# Side-chain swaps in a nanobody against a RelE/ParE family toxin

The target is a type II toxin-antitoxin system RelE/ParE family toxin.

Target sequence: MKFETTPSFDGDVRRLKPAHLAEFRTVLREKFIPACDAFAKDPSTPWPASLRVKSMRAAPGIFEMTWSFSSPDGRATFEIVTVDDEPRIRWRRVGDHDVFRNP

Starting nanobody, numbered sequentially along the chain: EVQLVESGGGVVQPGGSLRLSCAASGFKKGSFFMAWYRQAAGIERELIASIFLFVITLYVDSVKGRFTISRDNSENTMYLQMNSLRAEDTGLYYCAREGPKAGTAYYWGQGTLVTVSS

Every structure and outcome here is a computed prediction, and none has been tested in the laboratory.

## 1. Phe32→Tyr

Phe32→Tyr, in the binder's CDR1, is predicted to improve binding, and this mutant becomes the working design. The swap adds a hydroxyl to the ring, yet neither residue holds a steady contact with the target. Elsewhere, the binder's framework Glu75 gains a salt bridge to target Lys2. The local contacts do not explain the gain.

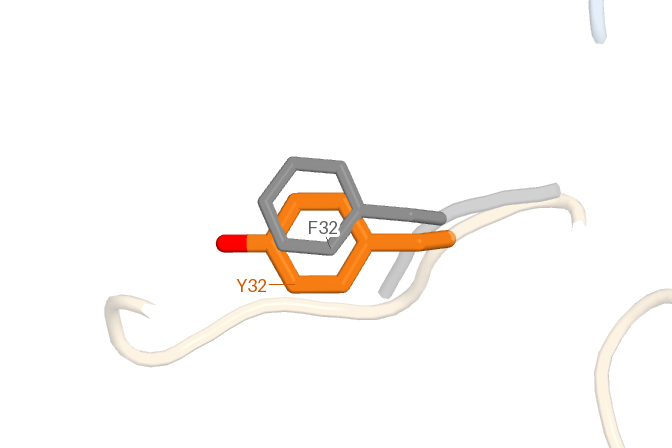
Phe32→Tyr, with the old side chain in gray and the new in orange; target residues, blue in the close-ups, are too distant to be drawn here. Each close-up shows one of several predicted models, with close polar atoms joined by dashes; the text follows the consensus of the predictions, so the two can differ.

## 2. Ser50→Phe

With Ser50→Phe in CDR2, the modelled interaction gets weaker, so serine stays. Its hydrogen bond to target Arg25 gives way to a ring lying against Leu21 and Arg25. The binder shifts: its Tyr32 and Phe52 gain contacts, but its Ser31 loses hold of target Met1 and Phe3. A bulky ring here probably fits only at the expense of contacts elsewhere.

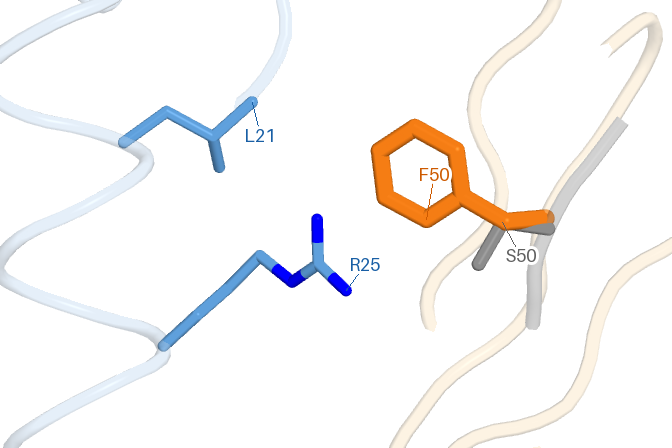
Ser50→Phe beside target Leu21 and Arg25, with the old binder superimposed on the new pose.

## 3. Pro100→Glu

The CDR3 mutant Pro100→Glu ranks far lower than the working design and is dropped. Proline only grazes target Arg29 and Glu30, but with glutamate the binder can no longer be placed reliably. Proline's ring restricts the backbone, so its value may lie in shaping the loop.

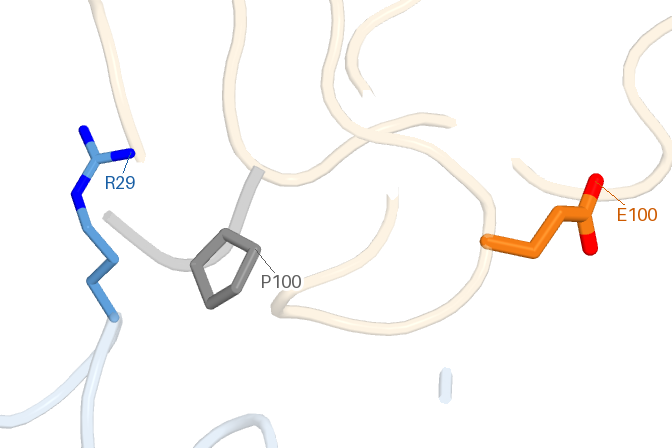
Pro100→Glu near target Arg29, with the mutant superimposed on the earlier pose.

## 4. Ser31→Asn

The predicted effect of Ser31→Asn in CDR1 is negative, and the swap is not kept. Serine rests against target Phe3 and hydrogen-bonds to the backbone of Met1 and Phe3. Asparagine also bonds to both and adds contact with Lys2. However, the backbone-to-backbone pairing with Met1 disappears, as does the salt bridge from binder Glu75 to Lys2, and these losses may outweigh the extra packing.

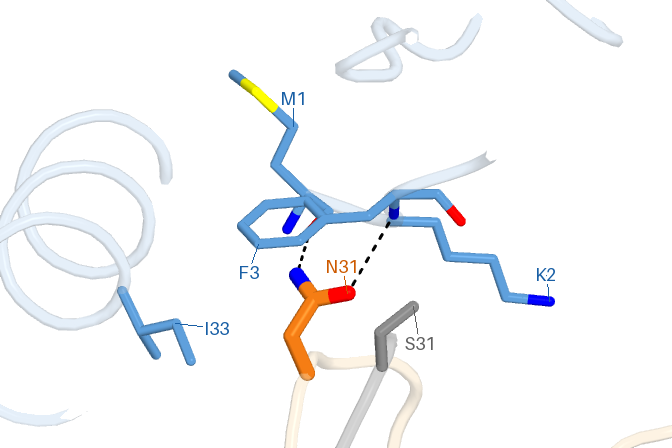
Ser31→Asn among target Met1, Lys2, Phe3 and Ile33.

## 5. Ser31→Leu + Phe54→Gly

The mutant Ser31→Leu + Phe54→Gly is expected to be a weaker binder and is set aside. Leu31 keeps none of serine's contacts with the target's N-terminus, and position 54 in CDR2 has no steady partner before or after. The binder moves, bringing its Tyr32 against target Phe3 and Ile33 in place of its Phe52 and breaking the bond from its Ser50 to target Arg25. Neither swap can be blamed alone.

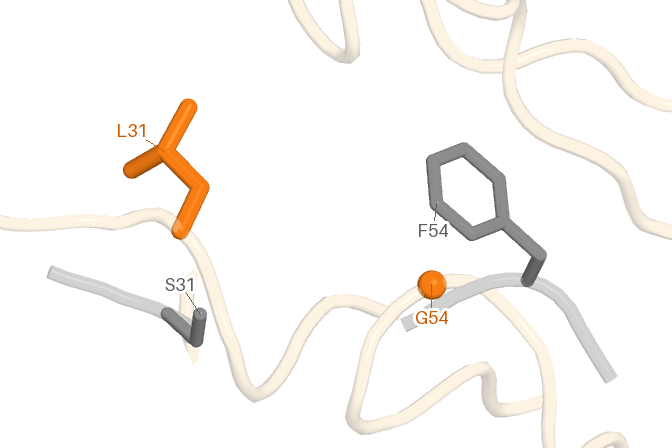
Ser31→Leu + Phe54→Gly, with the old binder superimposed on the new pose and no target residue near enough to draw.

## 6. Lys29→Ile + Ser31→Leu

With Lys29→Ile + Ser31→Leu in CDR1, the modelled interaction gets stronger, and both swaps enter the working design. Lys29 only brushes target Glu86, and isoleucine finds no lasting contact. Leu31 now lies along target Met1, Lys2 and Phe3, trading serine's hydrogen bonds for broader packing.

Nearby, binder Lys28 gains a salt bridge to target Glu86 and a hydrogen bond to the Met1 backbone, while binder Tyr32 settles against target Ile33. These gains apparently outweigh the loss of the binder's Glu75 salt bridge and of the bonds from its Ser50 and Ile56 to target Arg25. Leu31 also appears in the lower-ranked fifth mutant, so any benefit from it may depend on the accompanying swap.

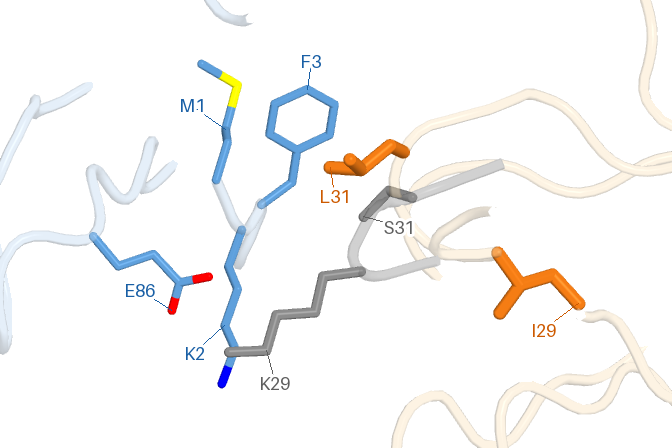
Lys29→Ile + Ser31→Leu with target Met1, Lys2, Phe3 and Glu86.

## 7. Tyr32→Asn

Tyr32→Asn is predicted to impair binding severely, so tyrosine remains. In the working design, this CDR1 residue now leans on Ile33 and Asp37 of a target helix and hydrogen-bonds to Asp37. The mutant has no dependable bound arrangement. Asparagine can form hydrogen bonds too, but it probably lacks the reach and packing surface of the ring.

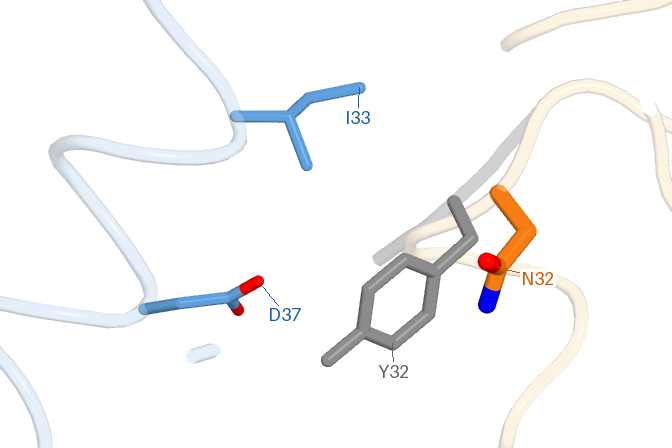
Tyr32→Asn beside target Ile33 and Asp37.

## 8. Leu58→Trp

Leu58→Trp in CDR2 leaves the ranking about the same, and the working design keeps leucine. Leucine just reaches target Arg25, whereas tryptophan rests against it. An aromatic ring is a reasonable partner for arginine, but the fuller contact brings no clear predicted benefit.

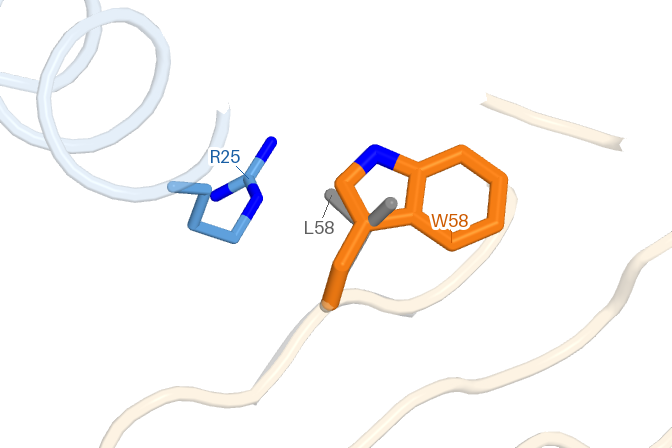
Leu58→Trp next to target Arg25.

## 9. Phe33→Tyr

For Phe33→Tyr in CDR1, the predicted effect is strongly negative, and the swap is discarded. Phenylalanine nestles against Arg25, Leu28, Arg29 and Ile33 on the target's helical surface. With tyrosine, the prediction settles on no convincing complex. The likely reading is that this snug site has no room, or no polar partner, for an added hydroxyl.

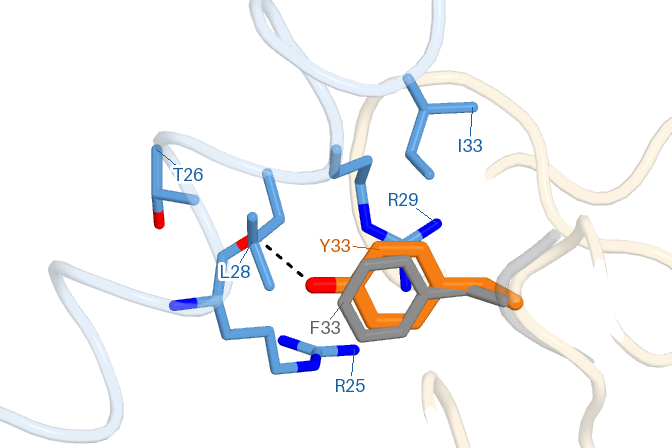
Phe33→Tyr among target Arg25, Thr26, Leu28, Arg29 and Ile33.

## 10. Pro100→Asn

Pro100→Asn is expected to give a much weaker binder and is not adopted. Proline skims target Arg29, Glu30 and Pro34, and asparagine leaves the binder's placement uncertain. Since a neutral replacement fares badly just as glutamate does, the loss of proline's backbone constraint is a more plausible cause than charge.

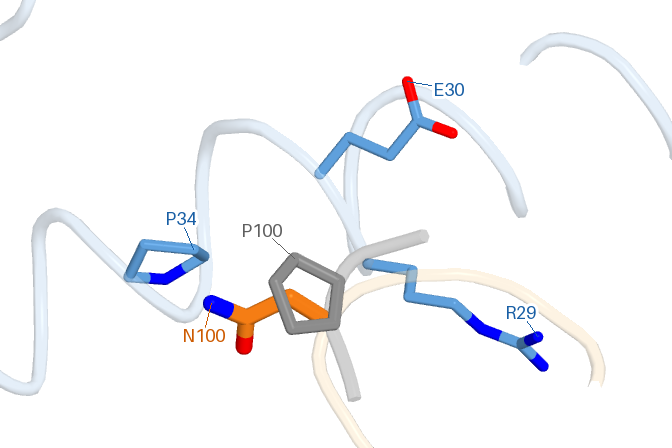
Pro100→Asn near target Arg29, Glu30 and Pro34.

## 11. Tyr32→Glu + Pro100→Leu

Together, Tyr32→Glu + Pro100→Leu rank far lower, and neither is kept. No reliable complex emerges. Glutamate removes the ring that meets target Ile33 and would bring a negative charge near Asp37, while leucine removes the CDR3 proline. Both positions are sensitive to single swaps, so either change could be enough.

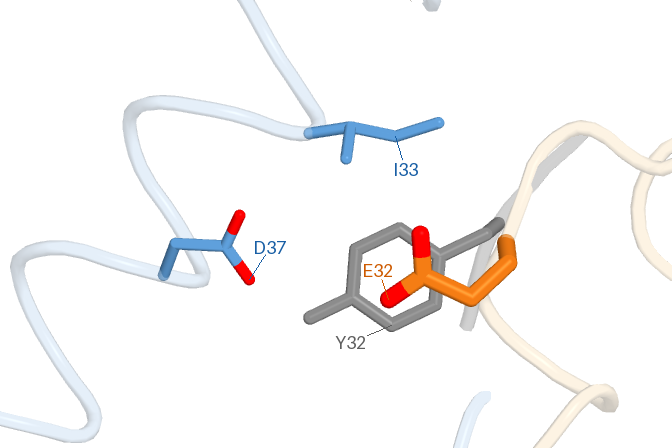
Tyr32→Glu beside target Ile33 and Asp37, with the mutant superimposed on the earlier pose.

## 12. Phe54→Gly + Tyr106→Asp

The mutant Phe54→Gly + Tyr106→Asp ranks higher and becomes the working design. Neither position 54 in CDR2 nor 106 in CDR3 engages the target steadily, before or after, though binder Ser50 regains its hydrogen bond to target Arg25. An indirect effect on loop shape or overall charge is possible, but the contacts do not show which swap helps. Gly54 is also part of the fifth mutant, so it is no guarantee of a gain.

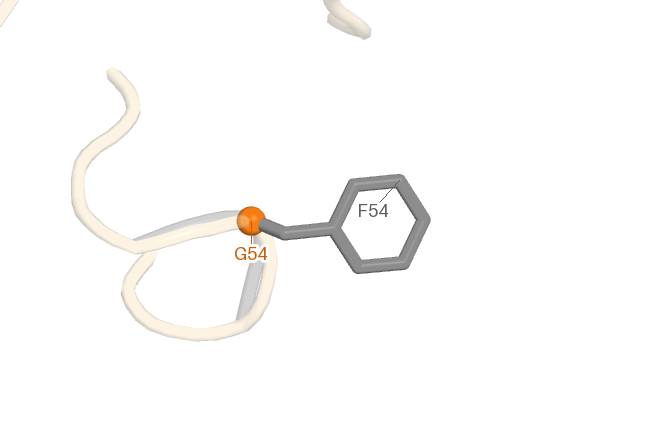
Phe54→Gly, with no target residue close enough to be shown.

## 13. Lys28→Trp + Leu53→Ser

The modelled interaction gets much weaker with Lys28→Trp + Leu53→Ser, and the working design stands. In CDR1, Lys28 pairs with target Glu86 and bonds to the Met1 backbone. In CDR2, Leu53 sits in a largely hydrophobic patch of target Phe3, Thr5, Phe9 and Trp91. The mutant cannot be positioned with confidence. Tryptophan cannot form the salt bridge and serine offers little nonpolar surface, so both may contribute.

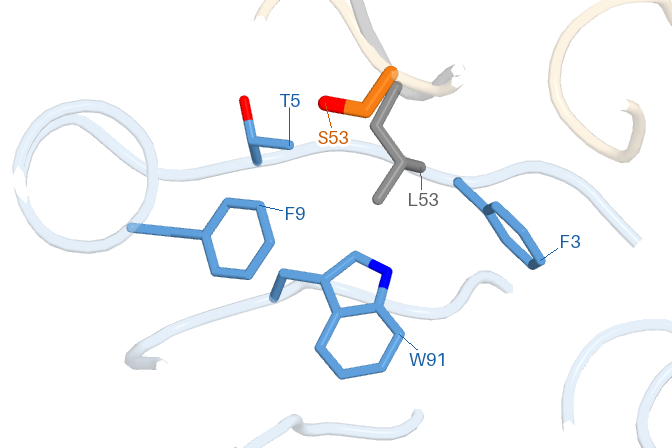
Leu53→Ser among target Phe3, Thr5, Phe9 and Trp91.

## 14. Tyr32→Thr

Tyr32→Thr has a large negative predicted effect and is left out. Tyrosine's packing with target Ile33 and its hydrogen bond to Asp37 give way to a poorly defined complex. Threonine also carries a hydroxyl, but close to the backbone. Taken with asparagine and glutamate, this suggests that polarity without the ring is not enough.

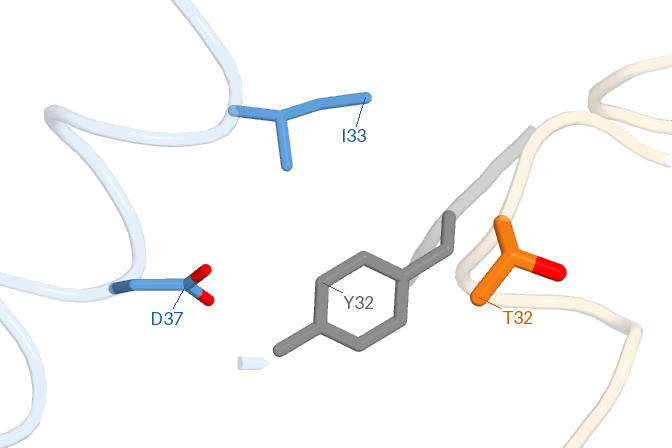
Tyr32→Thr next to target Ile33 and Asp37.

## 15. Ile56→Leu + Thr104→Ser

Predicted binding is essentially unchanged by Ile56→Leu + Thr104→Ser, so neither is carried forward. In CDR2, Ile56 contacts target Val13, Phe24 and Arg25. Leucine keeps the packing with Val13 and Phe24 and meets Arg25 through a backbone hydrogen bond instead. Position 104 in CDR3 has no steady contact either way. Both swaps conserve the chemistry, which may be why the pair is tolerated.

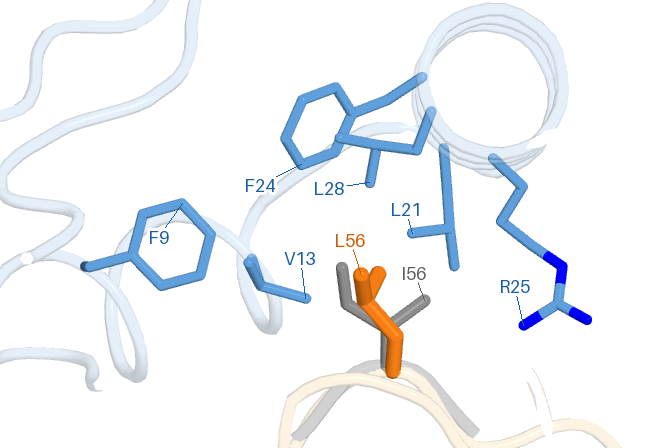
Ile56→Leu surrounded by target residues including Val13, Phe24 and Arg25.

## 16. Ala102→Pro

Ala102→Pro in CDR3 ranks about level with the working design, which retains alanine. Alanine lightly touches target Arg29, and proline makes similarly faint contact with Arg29 and Glu30. This position seems peripheral enough to accept a more rigid residue without benefiting from it.

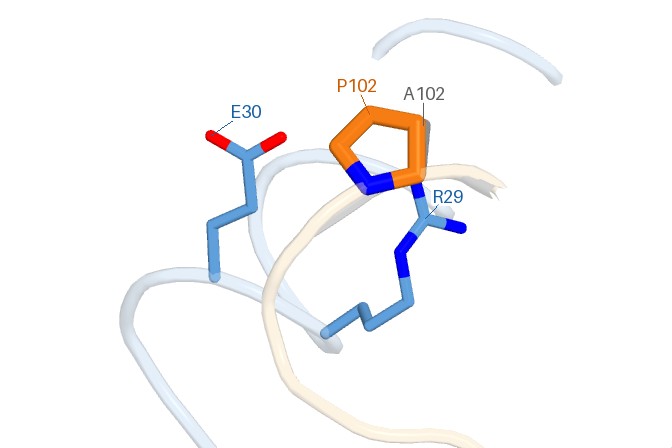
Ala102→Pro near target Arg29 and Glu30.

## 17. Ile56→Met + Gly99→Arg

Ile56→Met + Gly99→Arg is predicted to impair binding, and the pair is dropped. Methionine keeps isoleucine's partners, reaches target Leu28 and adds a backbone hydrogen bond to Arg25. In CDR3, Arg99 only grazes target Arg29, as glycine does, while binder Pro100 gains packing with target Pro34. These added contacts do not explain the decline. Placing a positive charge near Arg29 may be costly, as may methionine's flexibility, but the effects cannot be separated.

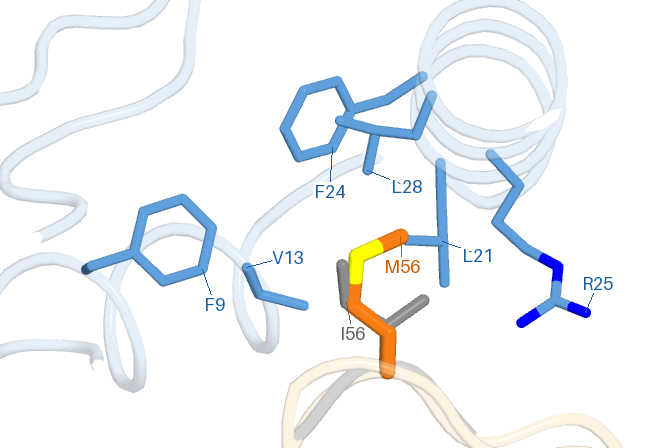
Ile56→Met with nearby target residues including Val13, Phe24, Arg25 and Leu28.

## 18. Leu53→His + Ile56→Arg

A far weaker binder is expected from Leu53→His + Ile56→Arg, so the working design is unchanged. The original CDR2 side chains cover nonpolar target residues including Phe3, Phe9, Val13 and Phe24, and the mutant finds no trustworthy fit. Burying a polar ring and a charged group there is probably unfavorable, although the share of each is unknown.

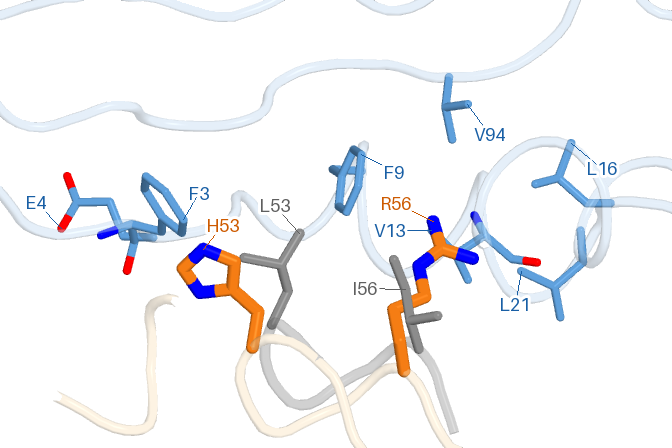
Leu53→His + Ile56→Arg superimposed on the earlier pose, with target residues including Phe3, Phe9, Val13 and Leu21.

## 19. Gly30→Ser + Phe33→Tyr

With Gly30→Ser + Phe33→Tyr in CDR1, the mutant ranks much lower and is not kept. Gly30 makes only glancing contact with target Phe3, whereas binder Phe33 is seated against target Arg25, Leu28, Arg29 and Ile33. After the swaps, the bound position is unresolved. Phe33→Tyr alone has the same effect in the ninth mutant, making it the likelier cause, and Ser30 does not rescue it.

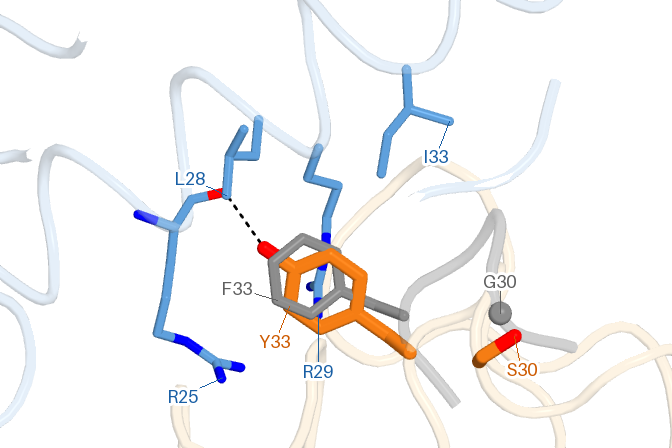
Gly30→Ser + Phe33→Tyr with target Arg25, Leu28, Arg29 and Ile33.

## The resulting design and what the target favors

The best design overall is the twelfth mutant, which carries Lys29→Ile + Ser31→Leu + Phe32→Tyr + Phe54→Gly + Tyr106→Asp. It ranks far higher than the start, and its interface is predicted with confidence.

Final sequence: EVQLVESGGGVVQPGGSLRLSCAASGFKIGLYFMAWYRQAAGIERELIASIFLGVITLYVDSVKGRFTISRDNSENTMYLQMNSLRAEDTGLYYCAREGPKAGTADYWGQGTLVTVSS

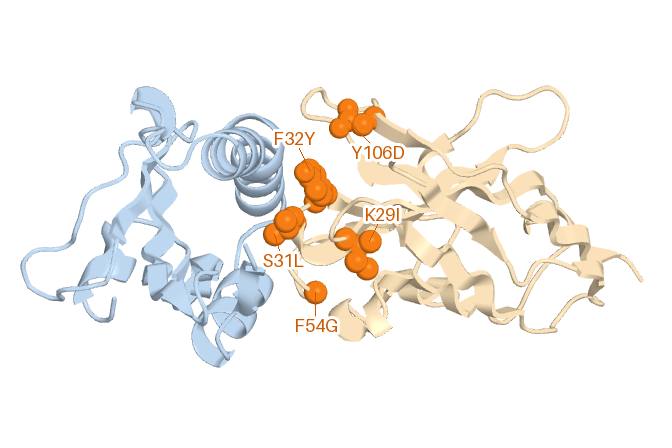
The final complex, with the target in pale blue, the binder in pale orange and side chains that differ from the start as orange spheres.

The predictions favor a hydrophobic center supplied by CDR1 and CDR2. Binder Phe33 lies on the helical surface from target Arg25 to Ile33, and binder Phe52 spans target Phe3, Leu28 and Ile33. The binder's aliphatic Leu53, Val55 and Ile56 cover the patch around target Phe9, Val13, Phe24 and Trp91, with leucine an apparently acceptable alternative at 56.

Around that center, the favored binder has a tyrosine at 32 to reach target Asp37, a lysine at 28 to pair with target Glu86, and a small serine at 50 to bond with target Arg25. Leucine at 31, introduced alongside Ile29, covers the target's N-terminus. In CDR3, proline is preferred at 100, where it probably shapes the loop and, in the final design, its backbone hydrogen-bonds to target Arg29.

The predictions argue against adding a hydroxyl to binder Phe33, removing the ring at 32, placing a bulky ring at 50 or replacing Pro100. On the evidence of paired swaps, they also disfavor polar or charged residues at 53 and 56. Extra contact at binder positions 58 and 102 earns little, so the predicted priority is to preserve the hydrophobic center and the polar partnerships around it.